# Mutating a nanobody against the sheet face of an ABM domain

The nanobody covers a patch of β-strands and an adjoining loop on its target, an ABM domain-containing protein from Enterobacterales. The strands present leucine, isoleucine and aromatic side chains mixed with polar ones, while the loop is mostly polar. All structures here are predictions, and every effect on binding is computed from those models rather than measured.

Target sequence: MSDKPILIIASMIAKPGKGDELYEVLQRCVPPSRLEQGNVHYDLYRSVENSDSFLFHETWKNAAAVDLHEAQPHFLTLLKEAGPLLAEAPLINKI

Starting nanobody: EVQLVESGGGLVQPGGSLRLSCAASGSTSNAFLMAWYRQAPGKGRELVAGIFRGDIIFYADSVKGRFTISRDNAKNTLYLQMNSLRPEDTAVYYCAFLIRSDDDGNYYQYWGQGTLVTVSS

Predicted structure:
Amino acid sequence: MSDKPILIIASMIAKPGKGDELYEVLQRCVPPSRLEQGNVHYDLYRSVENSDSFLFHETWKNAAAVDLHEAQPHFLTLLKEAGPLLAEAPLINKI
Amino acid sequence: EVQLVESGGGLVQPGGSLRLSCAASGSTSNAFLMAWYRQAPGKGRELVAGIFRGDIIFYADSVKGRFTISRDNAKNTLYLQMNSLRPEDTAVYYCAFLIRSDDDGNYYQYWGQGTLVTVSS
Repeated sequence: MSDKPILIIASMIAKPGKGDELYEVLQRCVPPSRLEQGNVHYDLYRSVENSDSFLFHETWKNAAAVDLHEAQPHFLTLLKEAGPLLAEAPLINKI
Repeated sequence: EVQLVESGGGLVQPGGSLRLSCAASGSTSNAFLMAWYRQAPGKGRELVAGIFRGDIIFYADSVKGRFTISRDNAKNTLYLQMNSLRPEDTAVYYCAFLIRSDDDGNYYQYWGQGTLVTVSS
């Protein structure tokens, strides 16, 4: 069975004026995600030239780990709270 | 096929500067991330700086204000200007391009061989 790691790069852009609020929502997802057994790393970045723009850079041990992550309460809470703050749908690349 | 070749690493004293270069060959027009990573001994590989979708720039907190990522599209070259270097910046620095292939629509990671930066008095 393949045990290939999955790299996820997810970009999010807040509505104008909602950048700080989105940042706090996204930050709350970081510690519990790093505690998941299948997580290799889980990092949040905020753009220097556009403070409303954010990027998650994450590696998971395999696709099953990603599936488990996307079922976690902290992930579902992130979706619920971030959704109203986003200017557009997130752009997600899974590699 | 994309090939990446890093250069510019070396030994430098604390407070010094280095400029890393990453020459890319092949088509990079669909790169959605062009980035510098580093790996210190005994540690995982860390994203240091990246250009997402050609125009959105991100830095690790540990290097903000000291490092500047840039690209010369005409030369197909990615740069990392590293100023005010500290011993904790010692690592192998890797260039990475993450690209969606036009031919098959799949996503590919291309990595250079790495260039060593040592910051020591």

Numbering is sequential along each chain and follows no antibody scheme. At the start, the binder's CDR2 reaches from target Leu91 across Leu55 to the loop at Ser47, while CDR1 and CDR3 meet target Asn93 and Ile95. Binder framework residues Tyr37 and Leu47 both lie against target His57.

Each step mutates the baseline, which is the best design so far and initially the starting nanobody. All mutations are in the binder.

## 1. p.Arg53Ile + p.Gln109Glu

Arg53 in CDR2 rests against target Leu91, and Gln109 in CDR3 against target Ile95. With both replaced, predicted binding is far weaker, and the baseline stays.

The variant has no reliable placement on the target, so its contacts cannot be read. A negative charge beside the nonpolar Ile95 may be costly, but this step does not separate the two mutations.

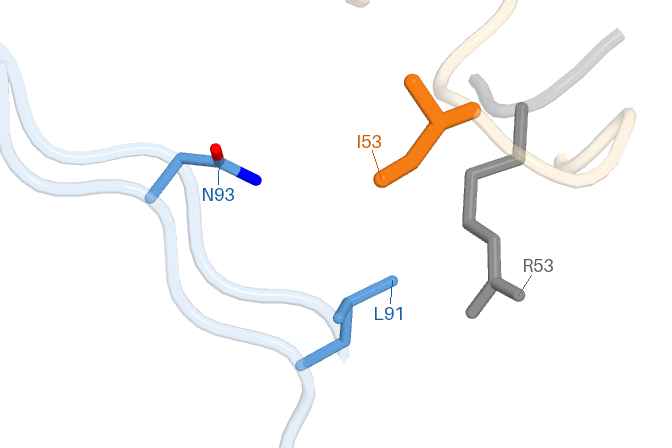
Close-up of p.Arg53Ile near target Leu91 and Asn93, with the old side chain gray, the new one orange and target residues blue. Throughout, dashed lines are the polar contacts of just the one model drawn; a bond that most other predictions lack is treated as absent in the text.

## 2. p.Ser101Asp

Ser101 in CDR3 has no consistent contact with the target. The aspartate variant ranks far lower and is dropped.

No dependable complex emerges, and the contacts do not explain the loss. The added charge might disturb the shape of CDR3.

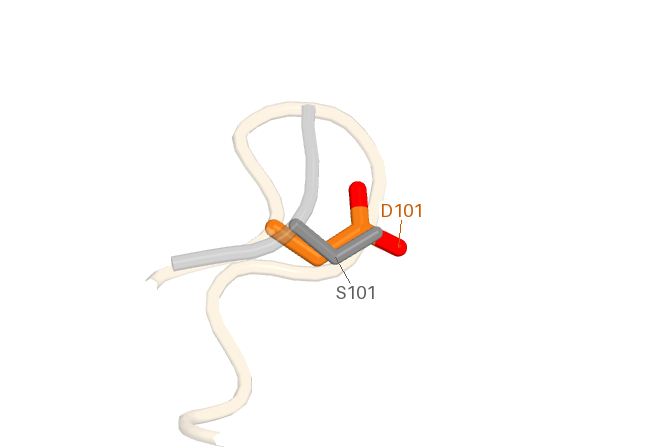
Close-up of p.Ser101Asp, with no target residue near enough to draw.

## 3. p.Phe58Leu + p.Tyr107Phe + p.Gln109Phe

Phe58 in CDR2 nestles among target Tyr45, Arg46, Ser47, Phe54 and Leu55. In CDR3, Tyr107 hydrogen-bonds to target Asn93 and, like Gln109, touches target Ile95. This combination is expected to hurt badly and is not kept.

The binding pose becomes uncertain. Losing the ring at 58, losing the hydroxyl at 107 and adding bulk at 109 are all plausible causes.

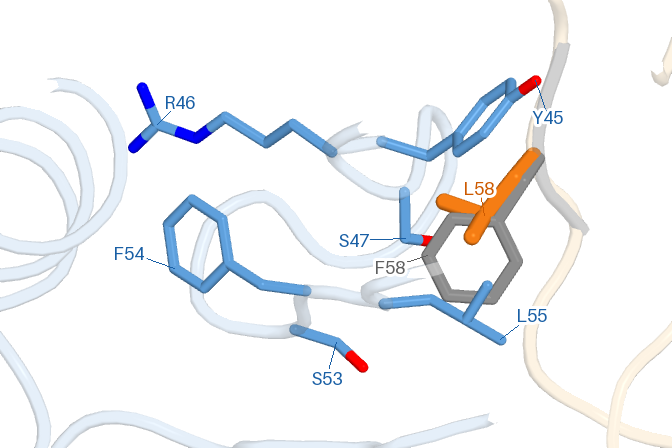
The p.Phe58Leu mutation, overlaid on the baseline pose, among target Tyr45, Arg46, Ser47, Ser53, Phe54 and Leu55.

## 4. p.Phe32Met + p.Tyr107Ser + p.Gln109Leu

Phe32 in CDR1 and Tyr107 in CDR3 both lean on target Asn93 and Ile95, with Gln109 also against Ile95. The variant is predicted to bind better and becomes the baseline.

Met32 now lies against target Leu91, Ser107 preserves the hydrogen bond to Asn93, and Leu109 grazes target Leu7. Binder Phe52 loses its contact with target Ile9. Replacing two rings may relieve crowding while retaining a useful hydroxyl, though no single mutation can take the credit.

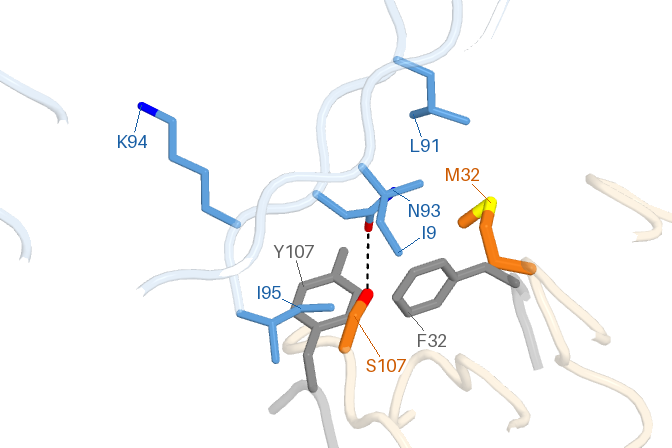
Close-up of p.Phe32Met + p.Tyr107Ser with target Ile9, Leu91, Asn93, Lys94 and Ile95.

## 5. p.Leu33Ile + p.Ile56Val + p.Ile57Pro

Leu33 in CDR1 brushes target Ile9. In CDR2, Ile56 skims target Ile13, Ser47 and Ser53, while Ile57 makes a backbone hydrogen bond to Ser47 and touches target Glu49. Predicted binding is much weaker, so the baseline holds.

Ile33 sits more firmly on Ile9, Val56 stays in light contact, and Pro57 keeps its predecessor's interactions. However, binder Leu47 loses its backbone hydrogen bond to target Tyr45, which suggests an unfavorable shift in how the framework sits.

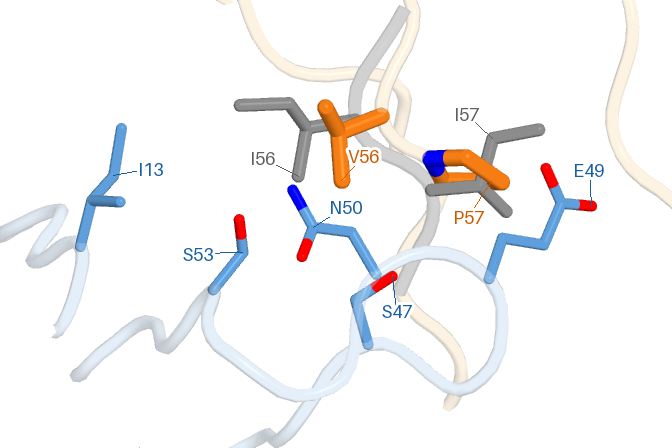
Close-up of p.Ile56Val + p.Ile57Pro with target Ile13, Ser47, Glu49, Asn50 and Ser53.

## 6. p.Arg53Gln + p.Ile57Leu + p.Tyr59Glu

In this baseline's CDR2, Arg53 forms a salt bridge with target Glu88 and rests on Leu91. Ile57 meets target Ser47 and Glu49, and Tyr59 lies against target Val48. The triple mutant ranks far lower and is set aside.

Gln53 lacks the salt bridge and only grazes Leu91. Leu57 keeps the old contacts and adds a backbone-to-backbone hydrogen bond with Val48, and binder Leu109 gains contact with target Ile95. The lost salt bridge, or the charge of Glu59 against the nonpolar Val48, may outweigh these additions.

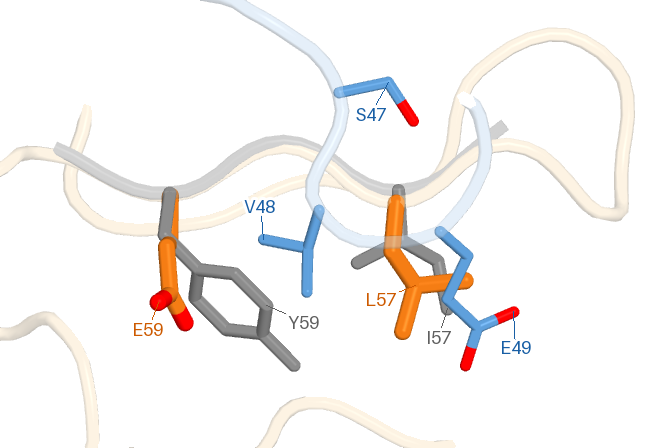
Close-up of p.Ile57Leu + p.Tyr59Glu beside target Ser47, Val48 and Glu49.

## 7. p.Asp55Gly

Asp55 sits in CDR2 without a lasting target contact. Changing it to glycine is expected to help, and the mutation joins the baseline.

Gly55 makes no regular contact either, so the cause is presumably indirect. Glycine may ease the CDR2 turn, or removing a negative charge may suit a target rich in acidic residues.

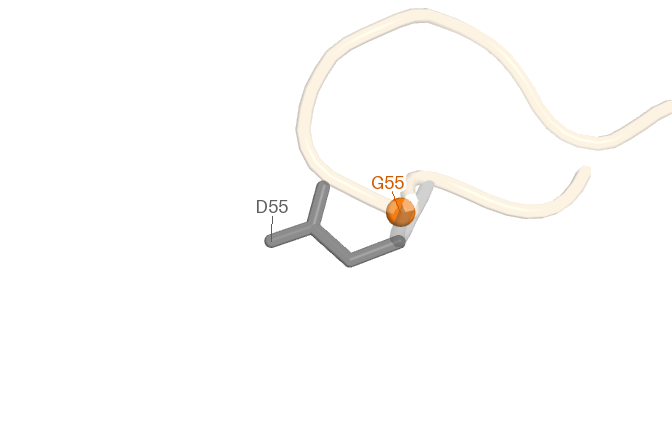
Close-up of p.Asp55Gly, with no target residue within drawing range.

## 8. p.Arg53Ile + p.Tyr59Leu

Arg53 now rests on target Leu91, and Tyr59 lightly touches target Tyr45. Predicted binding is stronger with this pair, and both mutations are carried forward.

Ile53 and Leu59 only brush those same partners, while binder Ile56 gains contact with target Asn50. Smaller aliphatic side chains may let CDR2 settle against the target loop. Since p.Arg53Ile also appears in step 1, that loss probably reflects p.Gln109Glu or the different background.

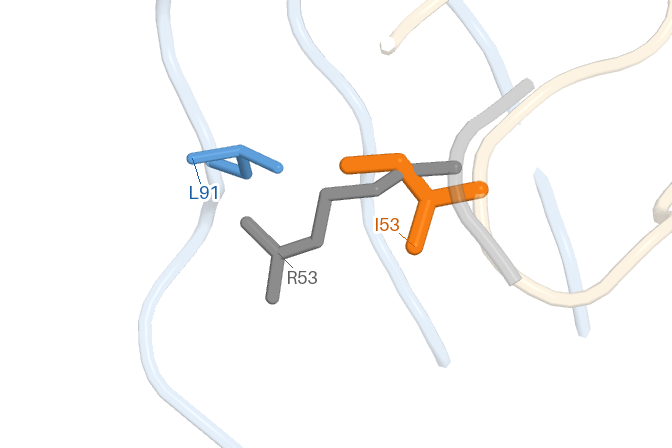
Close-up of p.Arg53Ile next to target Leu91.

## 9. p.Leu33Tyr + p.Phe58Ile + p.Arg100Gly

Leu33 grazes target Ile9, and Arg100 in CDR3 skims target Leu91 and Asn93. Phe58 occupies its site around target Tyr45 and Leu55, which now includes Ser53. The variant is predicted to bind far worse and is discarded.

Its position on the target is unresolved. A branched isoleucine may substitute poorly for the flat ring at 58, although bulk at 33 or flexibility at 100 could also matter.

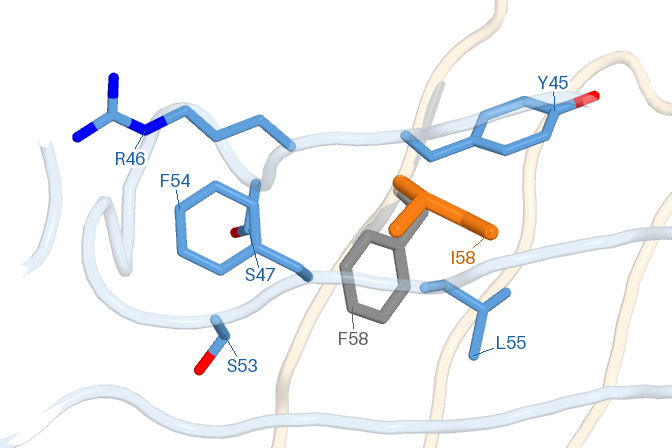
The p.Phe58Ile mutation, overlaid on the baseline pose, with target Tyr45, Arg46, Ser47, Ser53, Phe54 and Leu55.

## 10. p.Leu109Ala

Leu109 makes only glancing contact with target Leu7 and Ile95. Trimmed to alanine, the design ranks far lower, so leucine stays.

The model no longer places the binder with confidence. Leucine probably shelters this hydrophobic patch in a way that a methyl group cannot, or helps hold CDR3 in shape. A light contact does not mean that a residue is dispensable.

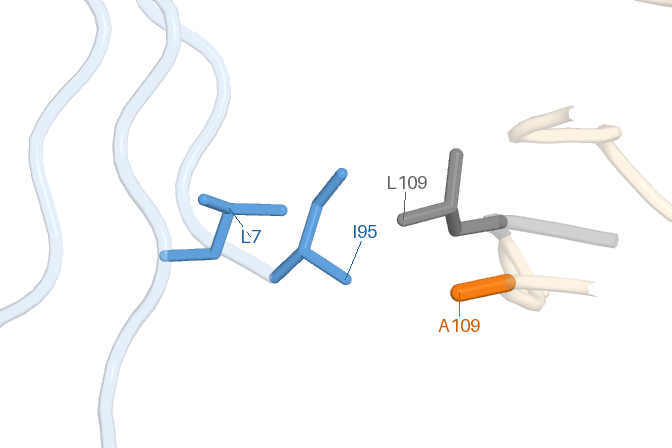
Close-up of p.Leu109Ala with target Leu7 and Ile95.

## 11. p.Phe52Trp + p.Phe58Tyr + p.Arg100Ser

Phe52 in CDR2 covers target Ser11, Leu55 and Leu91. Phe58 fills the neighboring site by target Tyr45, and Arg100 brushes target Leu91 and Asn93. Together the mutations are expected to hurt greatly, and none is retained.

There is no trustworthy pose to inspect. Enlarging both rings may overcrowd the area around Leu55, and the effect of Ser100 cannot be separated out.

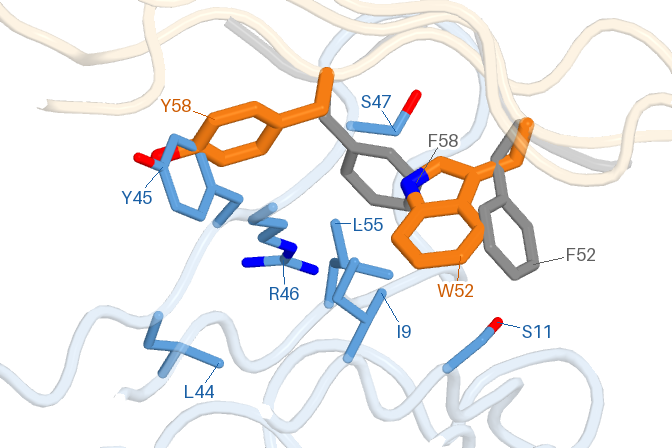
The p.Phe52Trp + p.Phe58Tyr pair, overlaid on the baseline pose, with target Ile9, Ser11, Leu44, Tyr45, Arg46, Ser47 and Leu55.

## 12. p.Phe58Tyr

Phe58 contacts target Tyr45, Arg46, Ser47, Ser53, Phe54 and Leu55, and tyrosine adds just a hydroxyl to its ring. Predicted binding is far weaker, leaving the baseline unchanged.

Again the complex is poorly defined. The site probably lacks either room or a hydrogen-bond partner for the hydroxyl. This mutation alone could account for the loss in step 11.

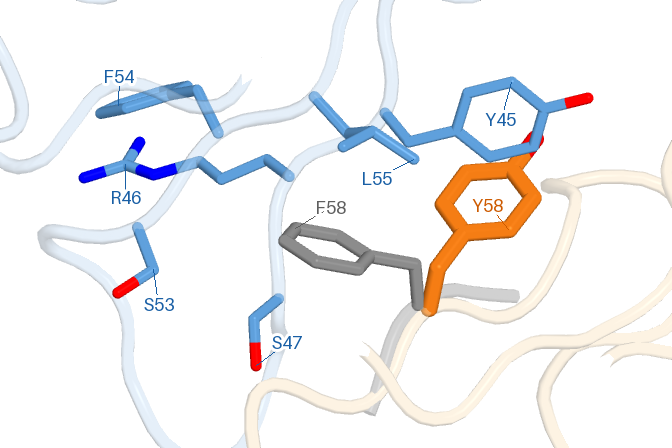
The p.Phe58Tyr mutation, overlaid on the baseline pose, among target Tyr45, Arg46, Ser47, Ser53, Phe54 and Leu55.

## 13. p.Leu109Phe

Leu109, at the edge of target Leu7 and Ile95, is exchanged for a larger, aromatic residue. The result is predicted to bind much worse and is not adopted.

Phe109 presses against target Leu7, Ile9 and Ile95, and binder Ile57 regains contact with target Glu49. These added contacts do not explain the loss. Taken with step 10, the result suggests a size preference at 109, with alanine too small and phenylalanine too bulky or rigid.

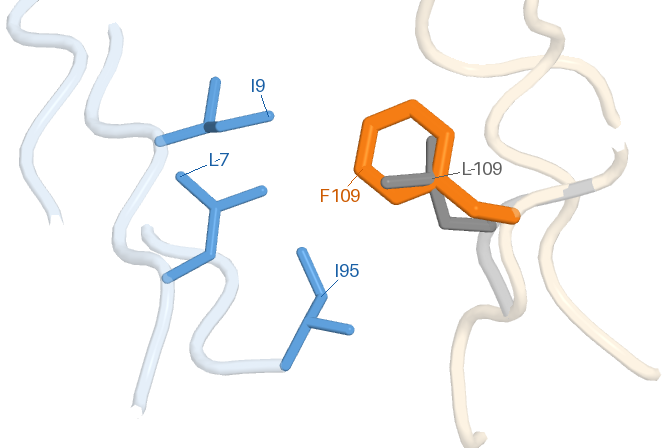
Close-up of p.Leu109Phe with target Leu7, Ile9 and Ile95.

## 14. p.Phe58Tyr + p.Leu59Tyr

Phe58 sits in its site by target Tyr45 and Leu55, while Leu59, here reverted to its starting tyrosine, grazes Tyr45. The pair ranks far lower than the baseline and is dropped.

No credible pose results. As in step 12, the hydroxyl at 58 is the likely problem, and restoring Tyr59 does not compensate.

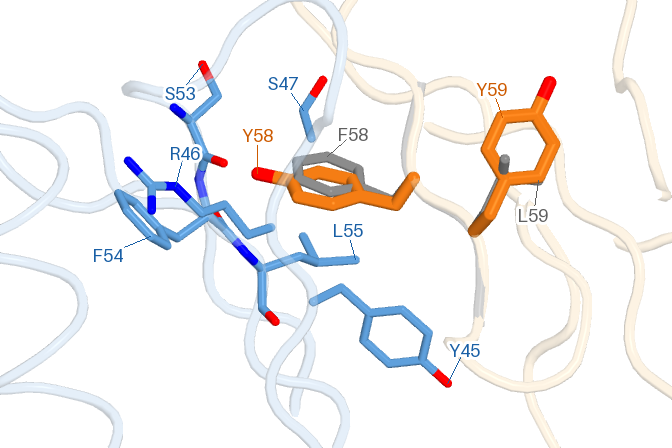
The p.Phe58Tyr + p.Leu59Tyr pair, overlaid on the baseline pose, with target Tyr45, Arg46, Ser47, Ser53, Phe54 and Leu55.

## 15. p.Thr28Ile + p.Leu59Tyr

Thr28 in CDR1 has no persistent target contact, and Leu59 just reaches target Tyr45. Predicted binding is weaker, so the baseline stands.

Ile28 likewise finds no steady partner and Tyr59 still only skims Tyr45, so the contacts offer no explanation. The outcome fits a preference for leucine at 59, in line with step 8, but neither step isolates that position.

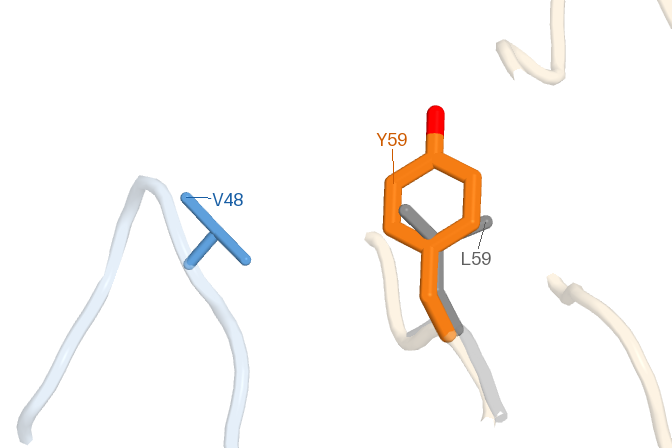
Close-up of p.Leu59Tyr near target Val48.

## 16. p.Met32Ser + p.Leu98Phe + p.Ser107Thr

Met32 lies against target Leu91 and Asn93. In CDR3, Leu98 covers target Asn93 and Ile95, and Ser107 hydrogen-bonds to Asn93. These mutations are expected to hurt severely and are not carried forward.

Ser32 keeps only a faint contact with Asn93. Phe98 meets target Leu7, Ile9 and Ile95, while Thr107 retains the hydrogen bond and leans on Asn93 and Ile95. CDR2 changes too: binder Ile57 gains a backbone hydrogen bond with target Val48 and contact with Glu49, binder Leu59 reaches Val48, and binder Ile56 leaves target Asn50. Losing methionine's nonpolar cover, or wedging more bulk under CDR3, may reseat the binder unfavorably.

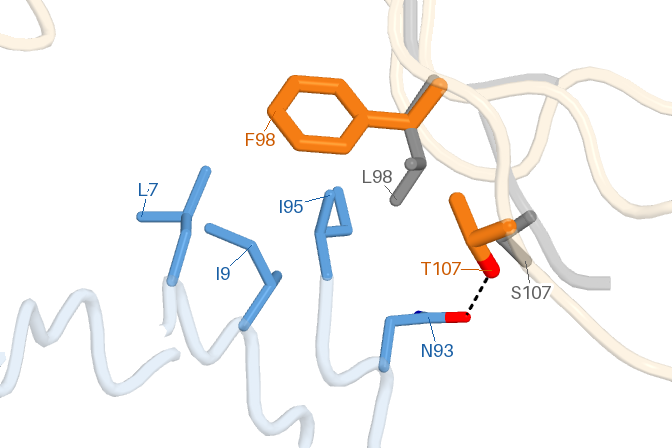
Close-up of p.Leu98Phe + p.Ser107Thr with target Leu7, Ile9, Asn93 and Ile95.

## 17. p.Phe58Val + p.Arg100Met

Phe58 spans the target segments Tyr45 to Ser47 and Ser53 to Leu55, and Arg100 lightly touches target Leu91 and Asn93. The variant is predicted to bind far worse, and the baseline remains.

Its pose is too uncertain to assign contacts. Valine is probably too short to bridge the two segments, though Met100 may contribute. Arg100 has changed only alongside Phe58, so its own role is unknown.

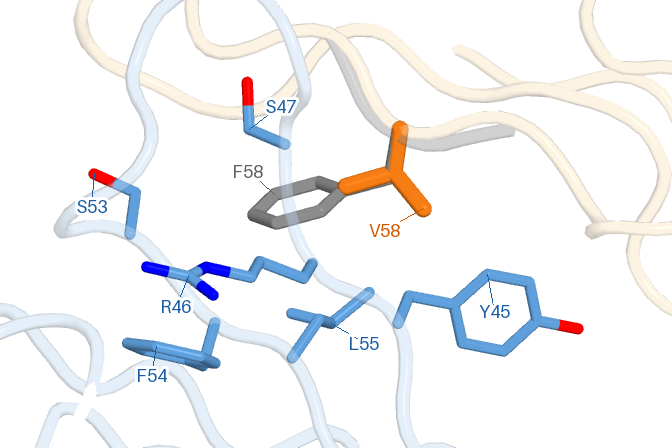
The p.Phe58Val mutation, overlaid on the baseline pose, with target Tyr45, Arg46, Ser47, Ser53, Phe54 and Leu55.

## 18. p.Ile56Tyr + p.Leu59Tyr

Ile56 tucks against target Asn50 and Ser53, and Leu59 brushes target Tyr45. With tyrosine at both positions, the design ranks far lower and is set aside.

The prediction settles on no clear arrangement. Tyr59 is compatible with a defined pose in the starting design and in step 15, so suspicion falls on Tyr56, whose ring may be too large beside the target loop.

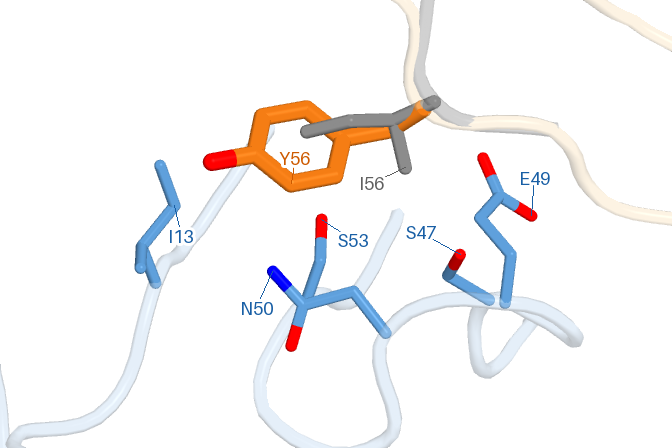
Close-up of p.Ile56Tyr with target Ile13, Ser47, Glu49, Asn50 and Ser53.

## 19. p.Phe58Pro + p.Leu59Gly

Phe58 fills the site around target Tyr45 and Leu55, with Leu59 at the edge of Tyr45. Predicted binding is much weaker, and neither mutation is kept.

The binder cannot be positioned reliably. Besides removing the ring, proline and glycine both tend to destabilize β-strands and may distort this stretch of CDR2.

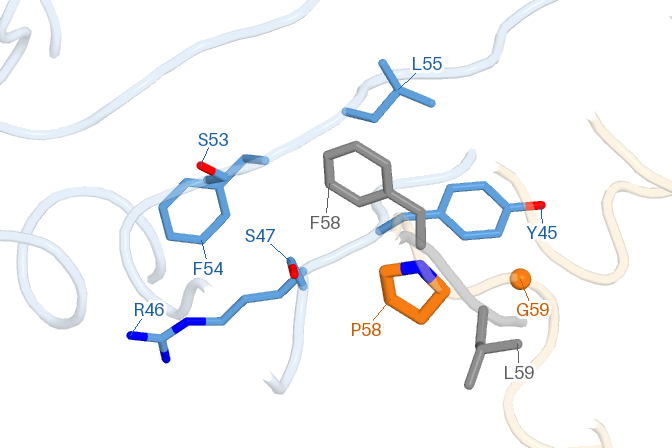
The p.Phe58Pro + p.Leu59Gly pair, overlaid on the baseline pose, with target Tyr45, Arg46, Ser47, Ser53, Phe54 and Leu55.

## The resulting design

The best design overall is the baseline from step 8, carrying p.Phe32Met + p.Arg53Ile + p.Asp55Gly + p.Tyr59Leu + p.Tyr107Ser + p.Gln109Leu. It ranks far higher than the starting nanobody, and its interface is predicted with confidence.

Final sequence: EVQLVESGGGLVQPGGSLRLSCAASGSTSNAMLMAWYRQAPGKGRELVAGIFIGGIIFLADSVKGRFTISRDNAKNTLYLQMNSLRPEDTAVYYCAFLIRSDDDGNSYLYWGQGTLVTVSS

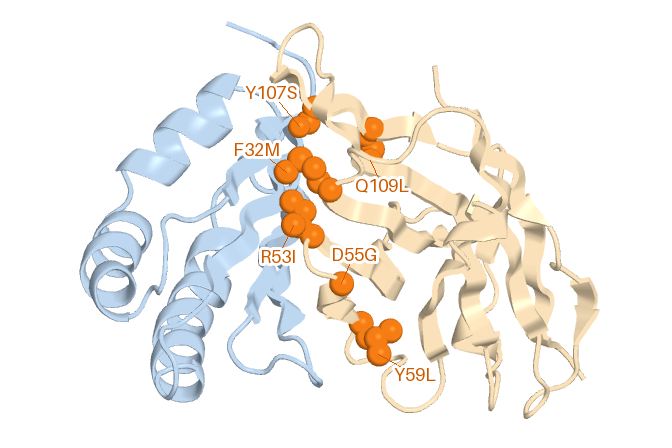
The whole final complex, with the target pale blue, the binder pale orange and side chains that differ from the start as orange spheres.

## What this target wants from a binder

The predictions favor phenylalanine at binder position 58, set between the target segments bearing Tyr45 and Leu55. Every variant that replaces it ranks far lower, although only tyrosine is tested alone. Nearby, binder Phe52 covers target Ser11, Leu55 and Leu91, and the aliphatic Ile56 meets target Asn50 and Ser53. Elsewhere in CDR2, glycine is favored over aspartate at 55, and Ile53 and Leu59 are favored as a pair.

Along target Leu91, Asn93 and Ile95, the favored combination is medium-sized nonpolar side chains at binder positions 32, 98 and 109, with a small hydroxyl-bearing residue at 107 bonded to Asn93. The best model also retains hydrogen bonds from binder Tyr37 to target His57 and, through backbone atoms, from binder Leu47 to target Tyr45 and binder Ile57 to target Ser47. Binder Lys64 rests against target Val48.

The predictions argue against alanine or phenylalanine at 109, aspartate at 101 and, less certainly, new aromatic rings at 56 or 98. They favor side chains that fit their sites, and extra contacts alone are no sign of stronger predicted binding.